# Mutating a minibinder against CcmA

The target was the cell shape determination protein CcmA from the Bacteroidota/Chlorobiota group.

Target sequence: MSIITAGTICEGKLRSPGSIRIEGRIVGEIVAAQTVSIGSSGEVEGNVSAKTVTVGGKVSGGVLAQEKLVFESKAVVRGDVRAAKLVIDEGALFDGKCIMSDSKGMPSQIGSEVKPDLRRPDQK

Starting minibinder: SRARAERYERMFERVLARAVEEARRRGAGDRPRFIFEPSFPYEFTMLVIRAMKEFQRQGLKSPDDLRRIFRRLLRQ

Here is the predicted structure of the unmutated complex.
């Protein structure tokens, strides 16, 4: 498990074969093979990809949760998400589109794709 | 459009009942938890999310208020 503690600011790509816990601020991409957990102090600008993503803090960007996406009560999520299961606790703020799918290809019925590695870092 | 509205109202009642029951089992300290699954049509999922957002913005607390908002959005 990798832990980004509160007060840490990281710009770039984080990739883990396991799980990542974020209590600091990340600008870029986060890819974990298992779980990404964004604590109440955590902030992410960019894309997040894992089997399970739990949001307790702020995310601006795309989220791909192959199995489960959880928005805890204080979560603030702006952007498009894809998950096989979405759990929203009362109080969470979500502004974006959600595609419910088995984590394979994307349905074309909403007109755009939600993939963590495509959404925001593409400047050119 | 009435058959679709009836279908979505039935689905919403199941989602709401599940969320209220979970909150009751956990006591007053637990917040209701809404669960969305792949079998739900995209439009339905987004309608419930929009209703929850409006419900929260108005500071409402009653499940009846959330139901009322959902039904209004469904008919637009």
């Amino acid at each position: 498990m990798s832990i980004i503690t509160a007060g840490t600011i990281c710009e770039g790509k984080l990739r883990s074969p396991g799980s990542i816990r974020i209590e600091g601020r990340i600008v870029g991409e986060i890819v974990a093979a298992q779980t990404v957990s964004i604590g109440s102090s955590g902030e992410v600008e960019g894309n997040v990809s894992a089997k399970t993503v739990t949001v307790g803090g702020k995310v601006s960007g795309g989220v791909l949760a192959q199995e489960k996406l959880v928005f805890e009560s204080k979560a603030v999520v702006r952007g498009d998400v894809r998950a096989a299961k979405l759990v929203i606790d009362e109080g969470a703020l979500f502004d974006g589109k959600c595609i419910m799918s088995d984590s394979k290809g994307m349905p074309s019925q909403i007109g755009s794709e939600v993939k963590p590695d495509l959404r925001r870092p593409d400047q050119k | 459009s009435r058959a679709r509205a009836e279908r979505y109202e039935r689905m919403f009642e199941r989602v709401l009942a599940r969320a209220v029951e979970e909150a009751r089992r956990r006591g007053a300290g637990d917040r209701p938890r809404f669960i969305f699954e792949p079998s739900f049509p995209y439009e339905f999922t987004m309608l419930v999310i929009r209703a929850m957002k409006e419900f929260q913005r108005q500071g409402l607390k009653s499940p009846d208020d959330l139901r009322r908002i959902f039904r209004r959005l469904l008919r637009q």

The structures and binding effects described here, however plausible, were computed rather than measured.

## E37K+F55R

Predicted binding improved with E37K+F55R. In the binder's second helix, F55 had only grazed target E90, whereas arginine formed a salt bridge with it. Binder loop position 37 stayed at the fringe of target A84 and M100, and binder Q56 stopped resting against target G91. The new charge pair seemed the likelier cause, though the mutations came together. This mutant became the working design.

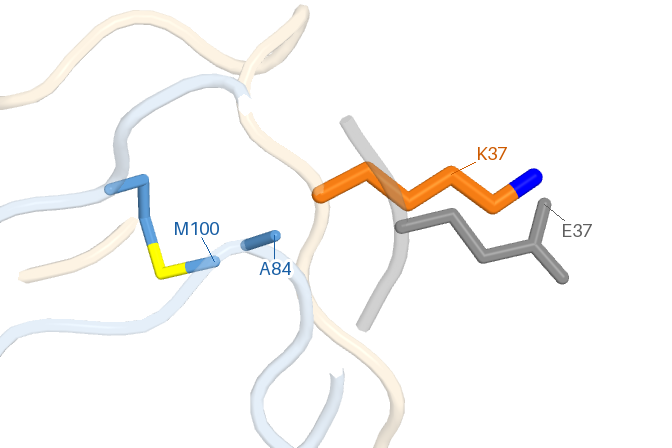
E37K near target A84 and M100, with the old side chain gray, the new one orange and target residues blue. The close-ups each come from a single predicted structure, whose polar contacts are dashed; a bond that most other predictions lack is treated as absent in the text.

## M52R

M52R raised predicted affinity and was carried forward. Methionine, in the binder's second helix, had lain against target I88. Arginine kept that contact and added hydrogen bonds to the backbone of target D89 and A92. Its aliphatic stem and polar tip probably suited a hydrophobic residue bordered by exposed carbonyls, enough to offset losses elsewhere, including binder Q56's hydrogen bond to target G91.

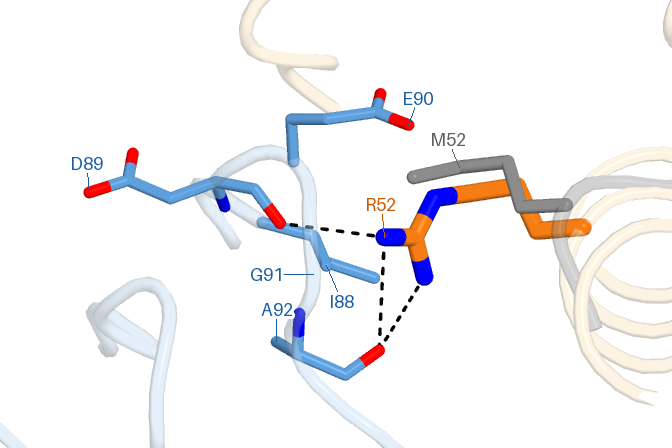
M52R beside target residues I88 to A92.

## P38L

With P38L, predicted affinity fell sharply. Proline, in the loop after the binder's strand, had nestled against target A84, M100, S101 and D102, and leucine touched the same residues. The contacts did not explain the loss; proline's ring may have held the loop in a useful shape.

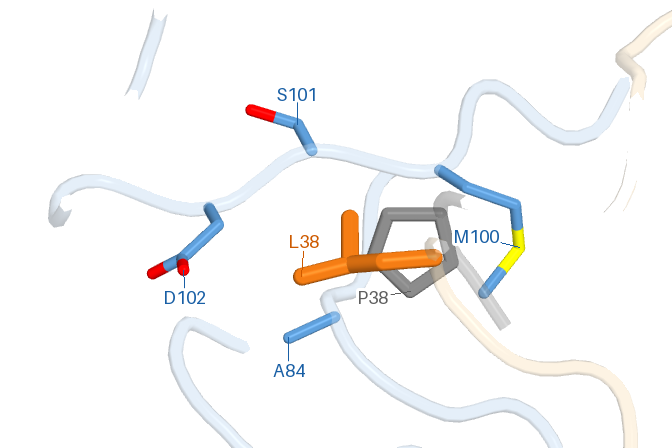
P38L among target A84, M100, S101 and D102.

## F34E+Y42Q

The F34E+Y42Q mutant was much less likely to bind, by the model. Binder strand position 34 kept its backbone pairing with target I88. In the second helix, Y42 had only skimmed the target, while glutamine hydrogen-bonded to the backbone of target C98 and M100. No lost contact accounted for the result, but replacing both aromatics with polar residues may have weakened the binder's own core.

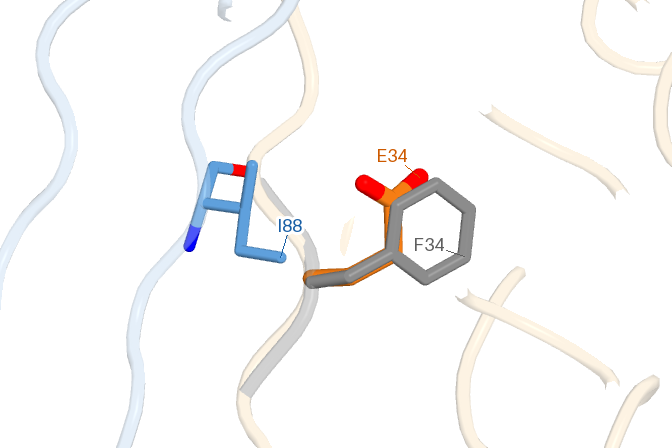
F34E opposite target I88.

## M46Y

Predicted binding was reduced by M46Y. Methionine had reached from the binder's second helix to target K97 and C98, but tyrosine made no lasting contact. A flexible chain presumably fitted against this strand more easily than a rigid ring.

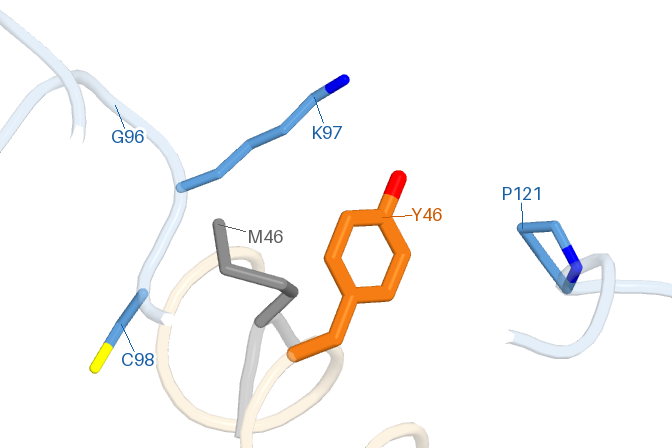
M46Y near target G96, K97, C98 and P121.

## P38A+R52N

P38A+R52N brought a large fall in predicted affinity. Binder A38 gained a backbone hydrogen bond with target A84 but gave up proline's contacts with M100 and D102. The short asparagine at binder position 52 lost arginine's hold on target I88, D89 and A92, merely brushing E90. Either mutation could have been costly.

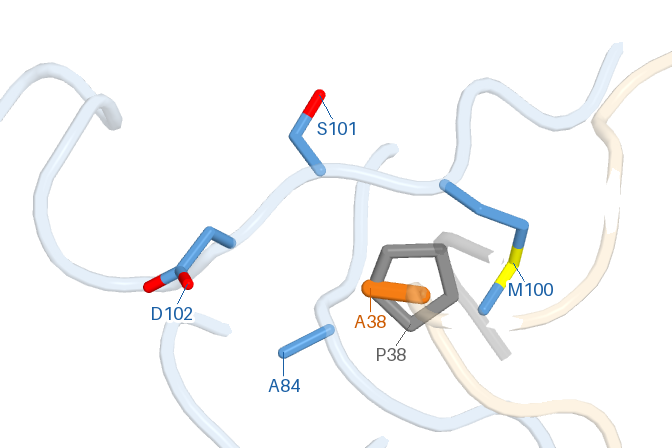
P38A with target A84, M100, S101 and D102.

## R52K

R52K made the binder less likely to bind, by the model. Lysine still lay along target I88 and formed a salt bridge with E90, but the hydrogen bonds to the D89 and A92 backbone disappeared. Binder Q56 also switched its hydrogen bond from target A92 to G91. Positive charge alone was apparently insufficient: arginine's broad guanidinium group can bridge carbonyls that lysine's amine may not.

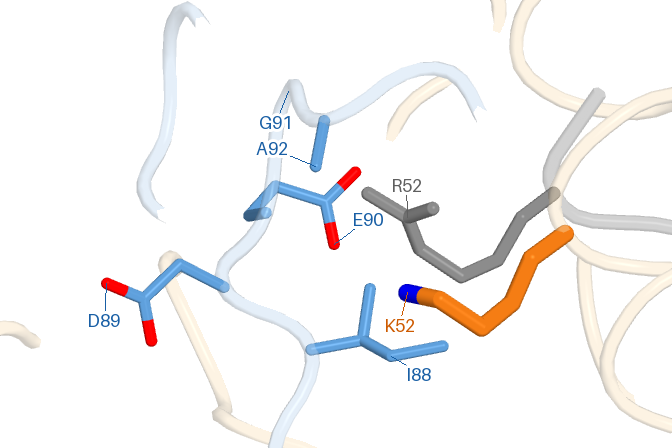
R52K beside target residues I88 to A92.

## R31K

Predicted binding was essentially unchanged by R31K. In the loop before the binder's strand, either side chain leaned against target E90, so arginine seemed to offer nothing special here. The working design kept R31.

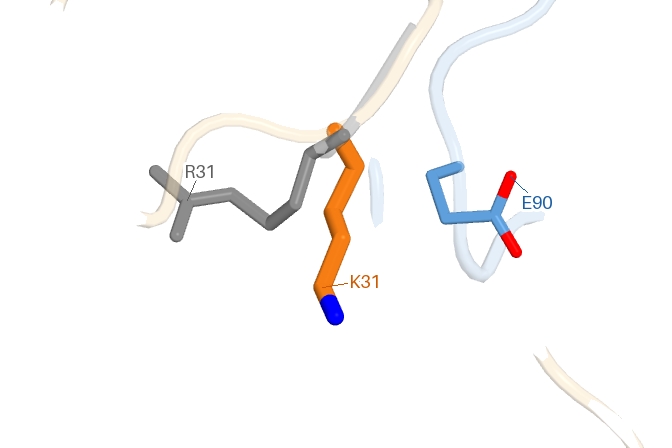
R31K next to target E90.

## R33A+P38D

Predicted affinity dropped steeply for R33A+P38D. On the binder's strand, alanine still touched target D89 but lost arginine's salt bridge to it and the contact with V87. Binder D38 hydrogen-bonded backbone to backbone with target A84, yet of proline's side-chain contacts kept only S101. It also brought negative charge near target D102. Both mutations plausibly contributed.

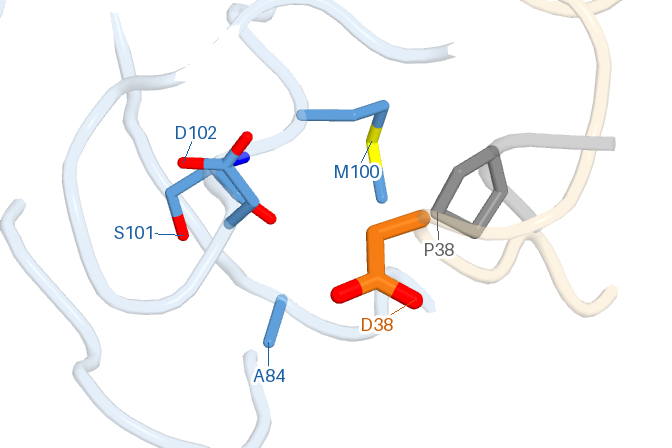
P38D with target A84, M100, S101 and D102.

## P32L+L66V

P32L+L66V improved predicted binding and gave the next working design. Just before the binder's strand, P32 had by now only slight contact with the target. The backbone of L32 hydrogen-bonded to both the backbone and side chain of target E90, perhaps helped by the amide hydrogen that proline lacks. Binder Y42, I49 and Q56 regained contacts with target C98, I88 and G91, respectively, while R33 and P38 loosened a little.

Position 66, in the binder's third helix, had no persistent target contact with either residue, although an effect through the fold could not be excluded.

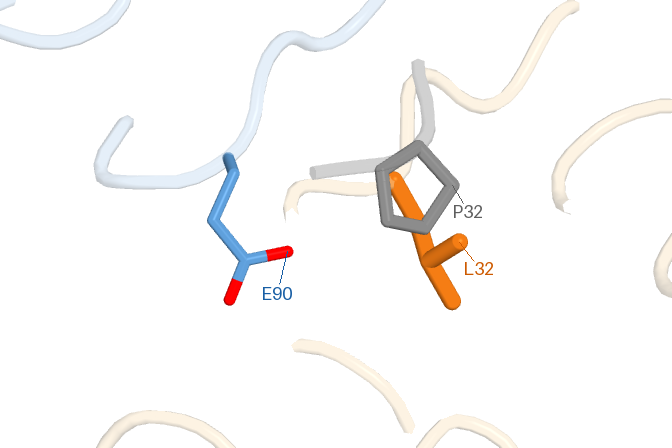
P32L next to target E90.

## L32N+Q56L

The model rated L32N+Q56L less likely to bind. Binder N32 kept the backbone pairing with target E90 but lost the bond to its side chain. In the second helix, leucine at 56 touched target G91 and L93 but could not replace glutamine's hydrogen bonds to the G91 and A92 backbone. Binder Y42 and I49 also slipped off target C98 and I88. The lost polar contacts offered a reasonable explanation, without singling out either mutation.

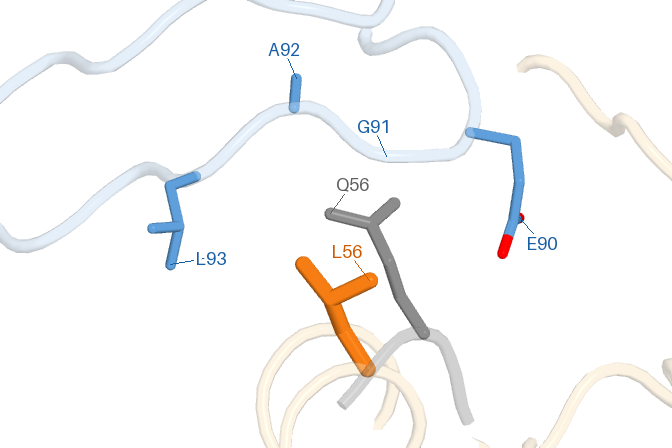
Q56L beside target E90, G91, A92 and L93.

## F36N+R52D

Predicted binding was greatly reduced by F36N+R52D, and the model could not place the binder reliably. Binder F36 had paired with the backbone of target L86 and set its ring against L86, I88 and M100, a hydrophobic patch ill suited to asparagine. Aspartate at binder position 52 lacked arginine's reach and hydrogen-bond donors, and target D89 and E90 might have repelled it. Without a trustworthy structure, these remained chemical inferences.

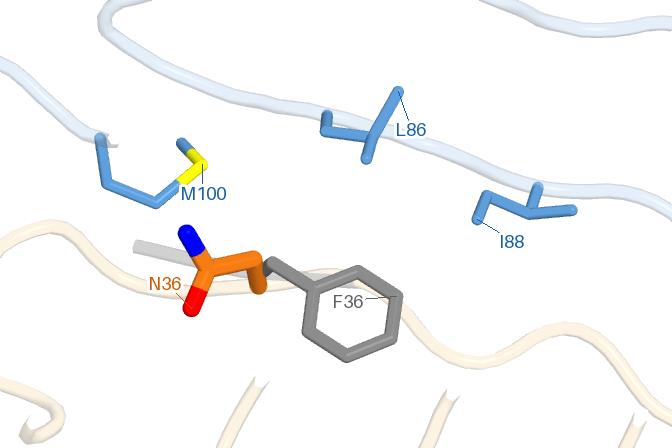
F36N laid onto the working design's pose, with target L86, I88 and M100.

## F36Y+T45Q

F36Y+T45Q also lowered predicted affinity greatly. Binder Y36 retained all of phenylalanine's contacts, and Q45, in the second helix, met target M100 more fully than threonine had. Binder P38 regained M100, while I49 lost target I88. These shifts hardly explained so large a fall. Burying a hydroxyl or crowding the area around M100 might have been responsible.

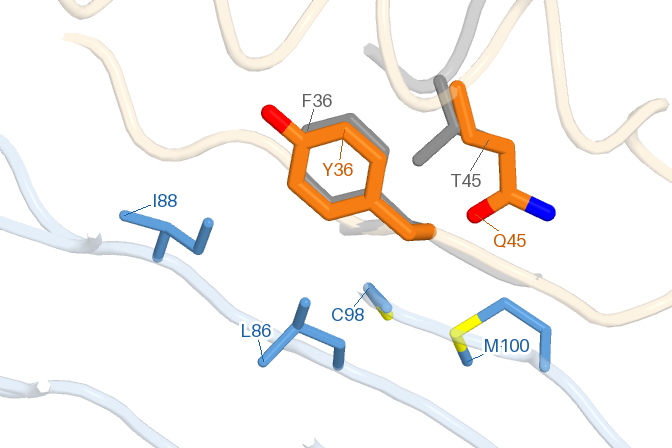
F36Y+T45Q with target L86, I88, C98 and M100.

## R31K+K37E

R31K+K37E left predicted affinity about where it was and was not adopted. Binder K31 rested against target E90 as arginine had, and position 37 stayed peripheral to target A84 and M100. Since R31K alone had been neutral, the charge at 37 seemed to matter little, pointing to F55R as the source of the first gain.

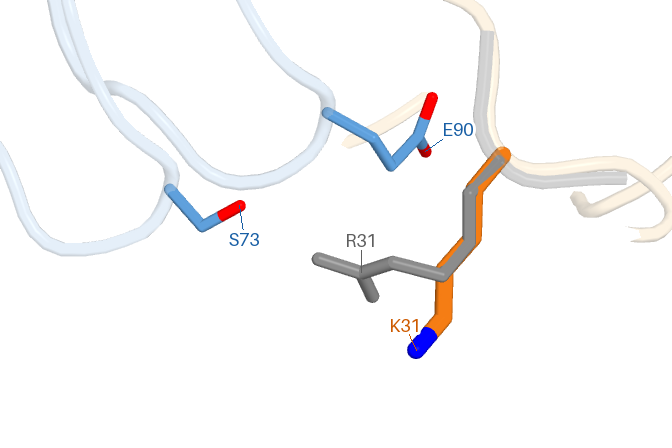
R31K near target S73 and E90.

## K37I+R52W

With K37I+R52W, the binder was far less likely to bind, by the model. Binder I37 remained at the edge of the interface. W52 spread across target I88, D89, E90 and A92 but made none of arginine's hydrogen bonds, and binder Q56 lost its hold on target G91. Broader coverage probably could not substitute for those bonds, though K37I was not tested separately.

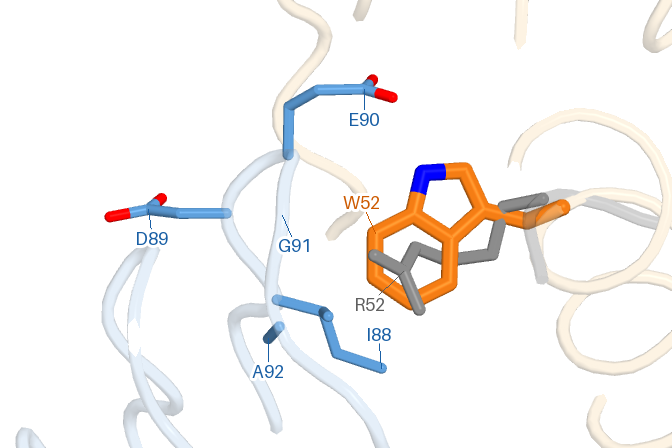
R52W beside target residues I88 to A92.

## R33K+F34V

Predicted affinity fell with R33K+F34V. Binder K33 touched target D89 but lost the salt bridge and the contact with V87. Binder V34 preserved the backbone pairing with target I88. As at position 52, lysine did not reproduce arginine's contacts, although the smaller side chain at 34 may also have mattered.

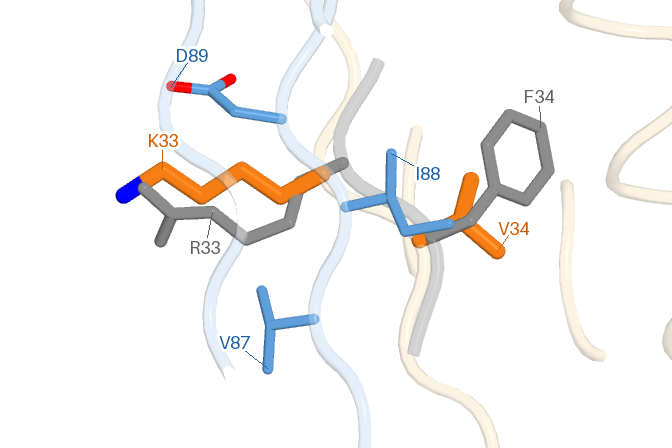
R33K+F34V opposite target V87, I88 and D89.

## R31L+I35H

R31L+I35H made no appreciable difference to predicted binding. Binder L31 still leaned on target E90, suggesting that position 31 needed no charge. On the binder's strand, H35 kept isoleucine's contact with target V87 while losing K85. The working design was retained.

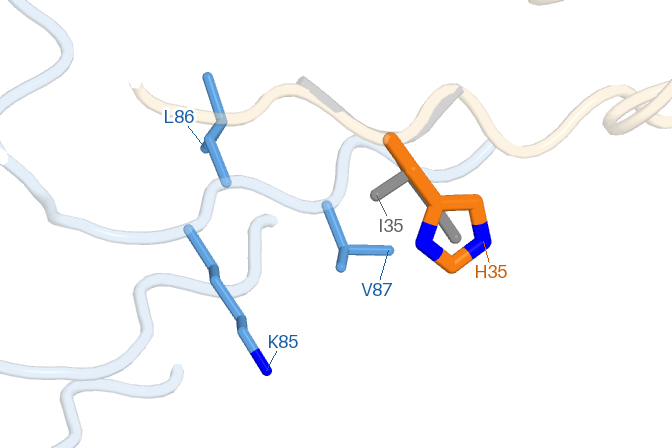
I35H opposite target K85, L86 and V87.

## The final design

The best design carried P32L+E37K+M52R+F55R+L66V, and its predicted binding was greatly improved over the start, with a confidently modelled interface.

Final sequence: SRARAERYERMFERVLARAVEEARRRGAGDRLRFIFKPSFPYEFTMLVIRARKERQRQGLKSPDDVRRIFRRLLRQ

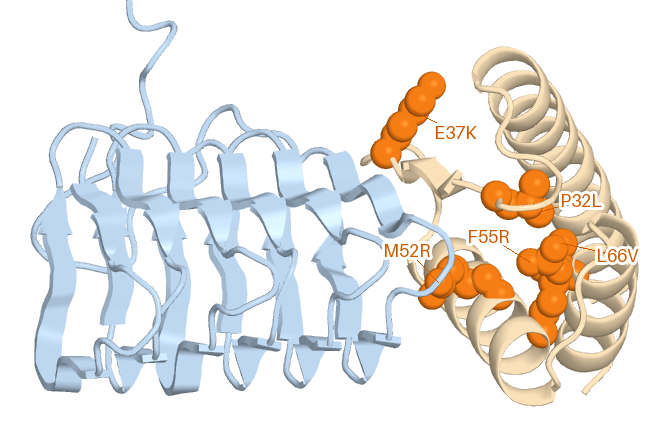
The final complex, with the target pale blue, the binder pale orange and side chains that differ from the start as orange spheres.

## What CcmA wants from a binder

The predictions favored a binder that paired its backbone with the target's edge, from binder L32, F34 and F36 to target E90, I88 and L86. Hydrophobic side chains accompanied that pairing: binder F36 against target L86, I88 and M100, I49 against I88 and F94, and a flexible M46 against K97 and C98.

Around the target's acidic turn, the model favored long polar side chains. Binder R52 had the clearest support, covering target I88 while bonding to the D89 and A92 backbone, and Q56 bonded to G91 and A92. Binder R33, R55 and K53 formed salt bridges with target D89, E90 and D95, though K53, like I49, was never varied. Binder positions 31, 35 and 37 appeared more tolerant.

The predictions argued against replacing binder P38 or R52, or placing tyrosine at 46. On the weaker evidence of paired mutations, they also disfavored changing R33, F34, F36 or Q56.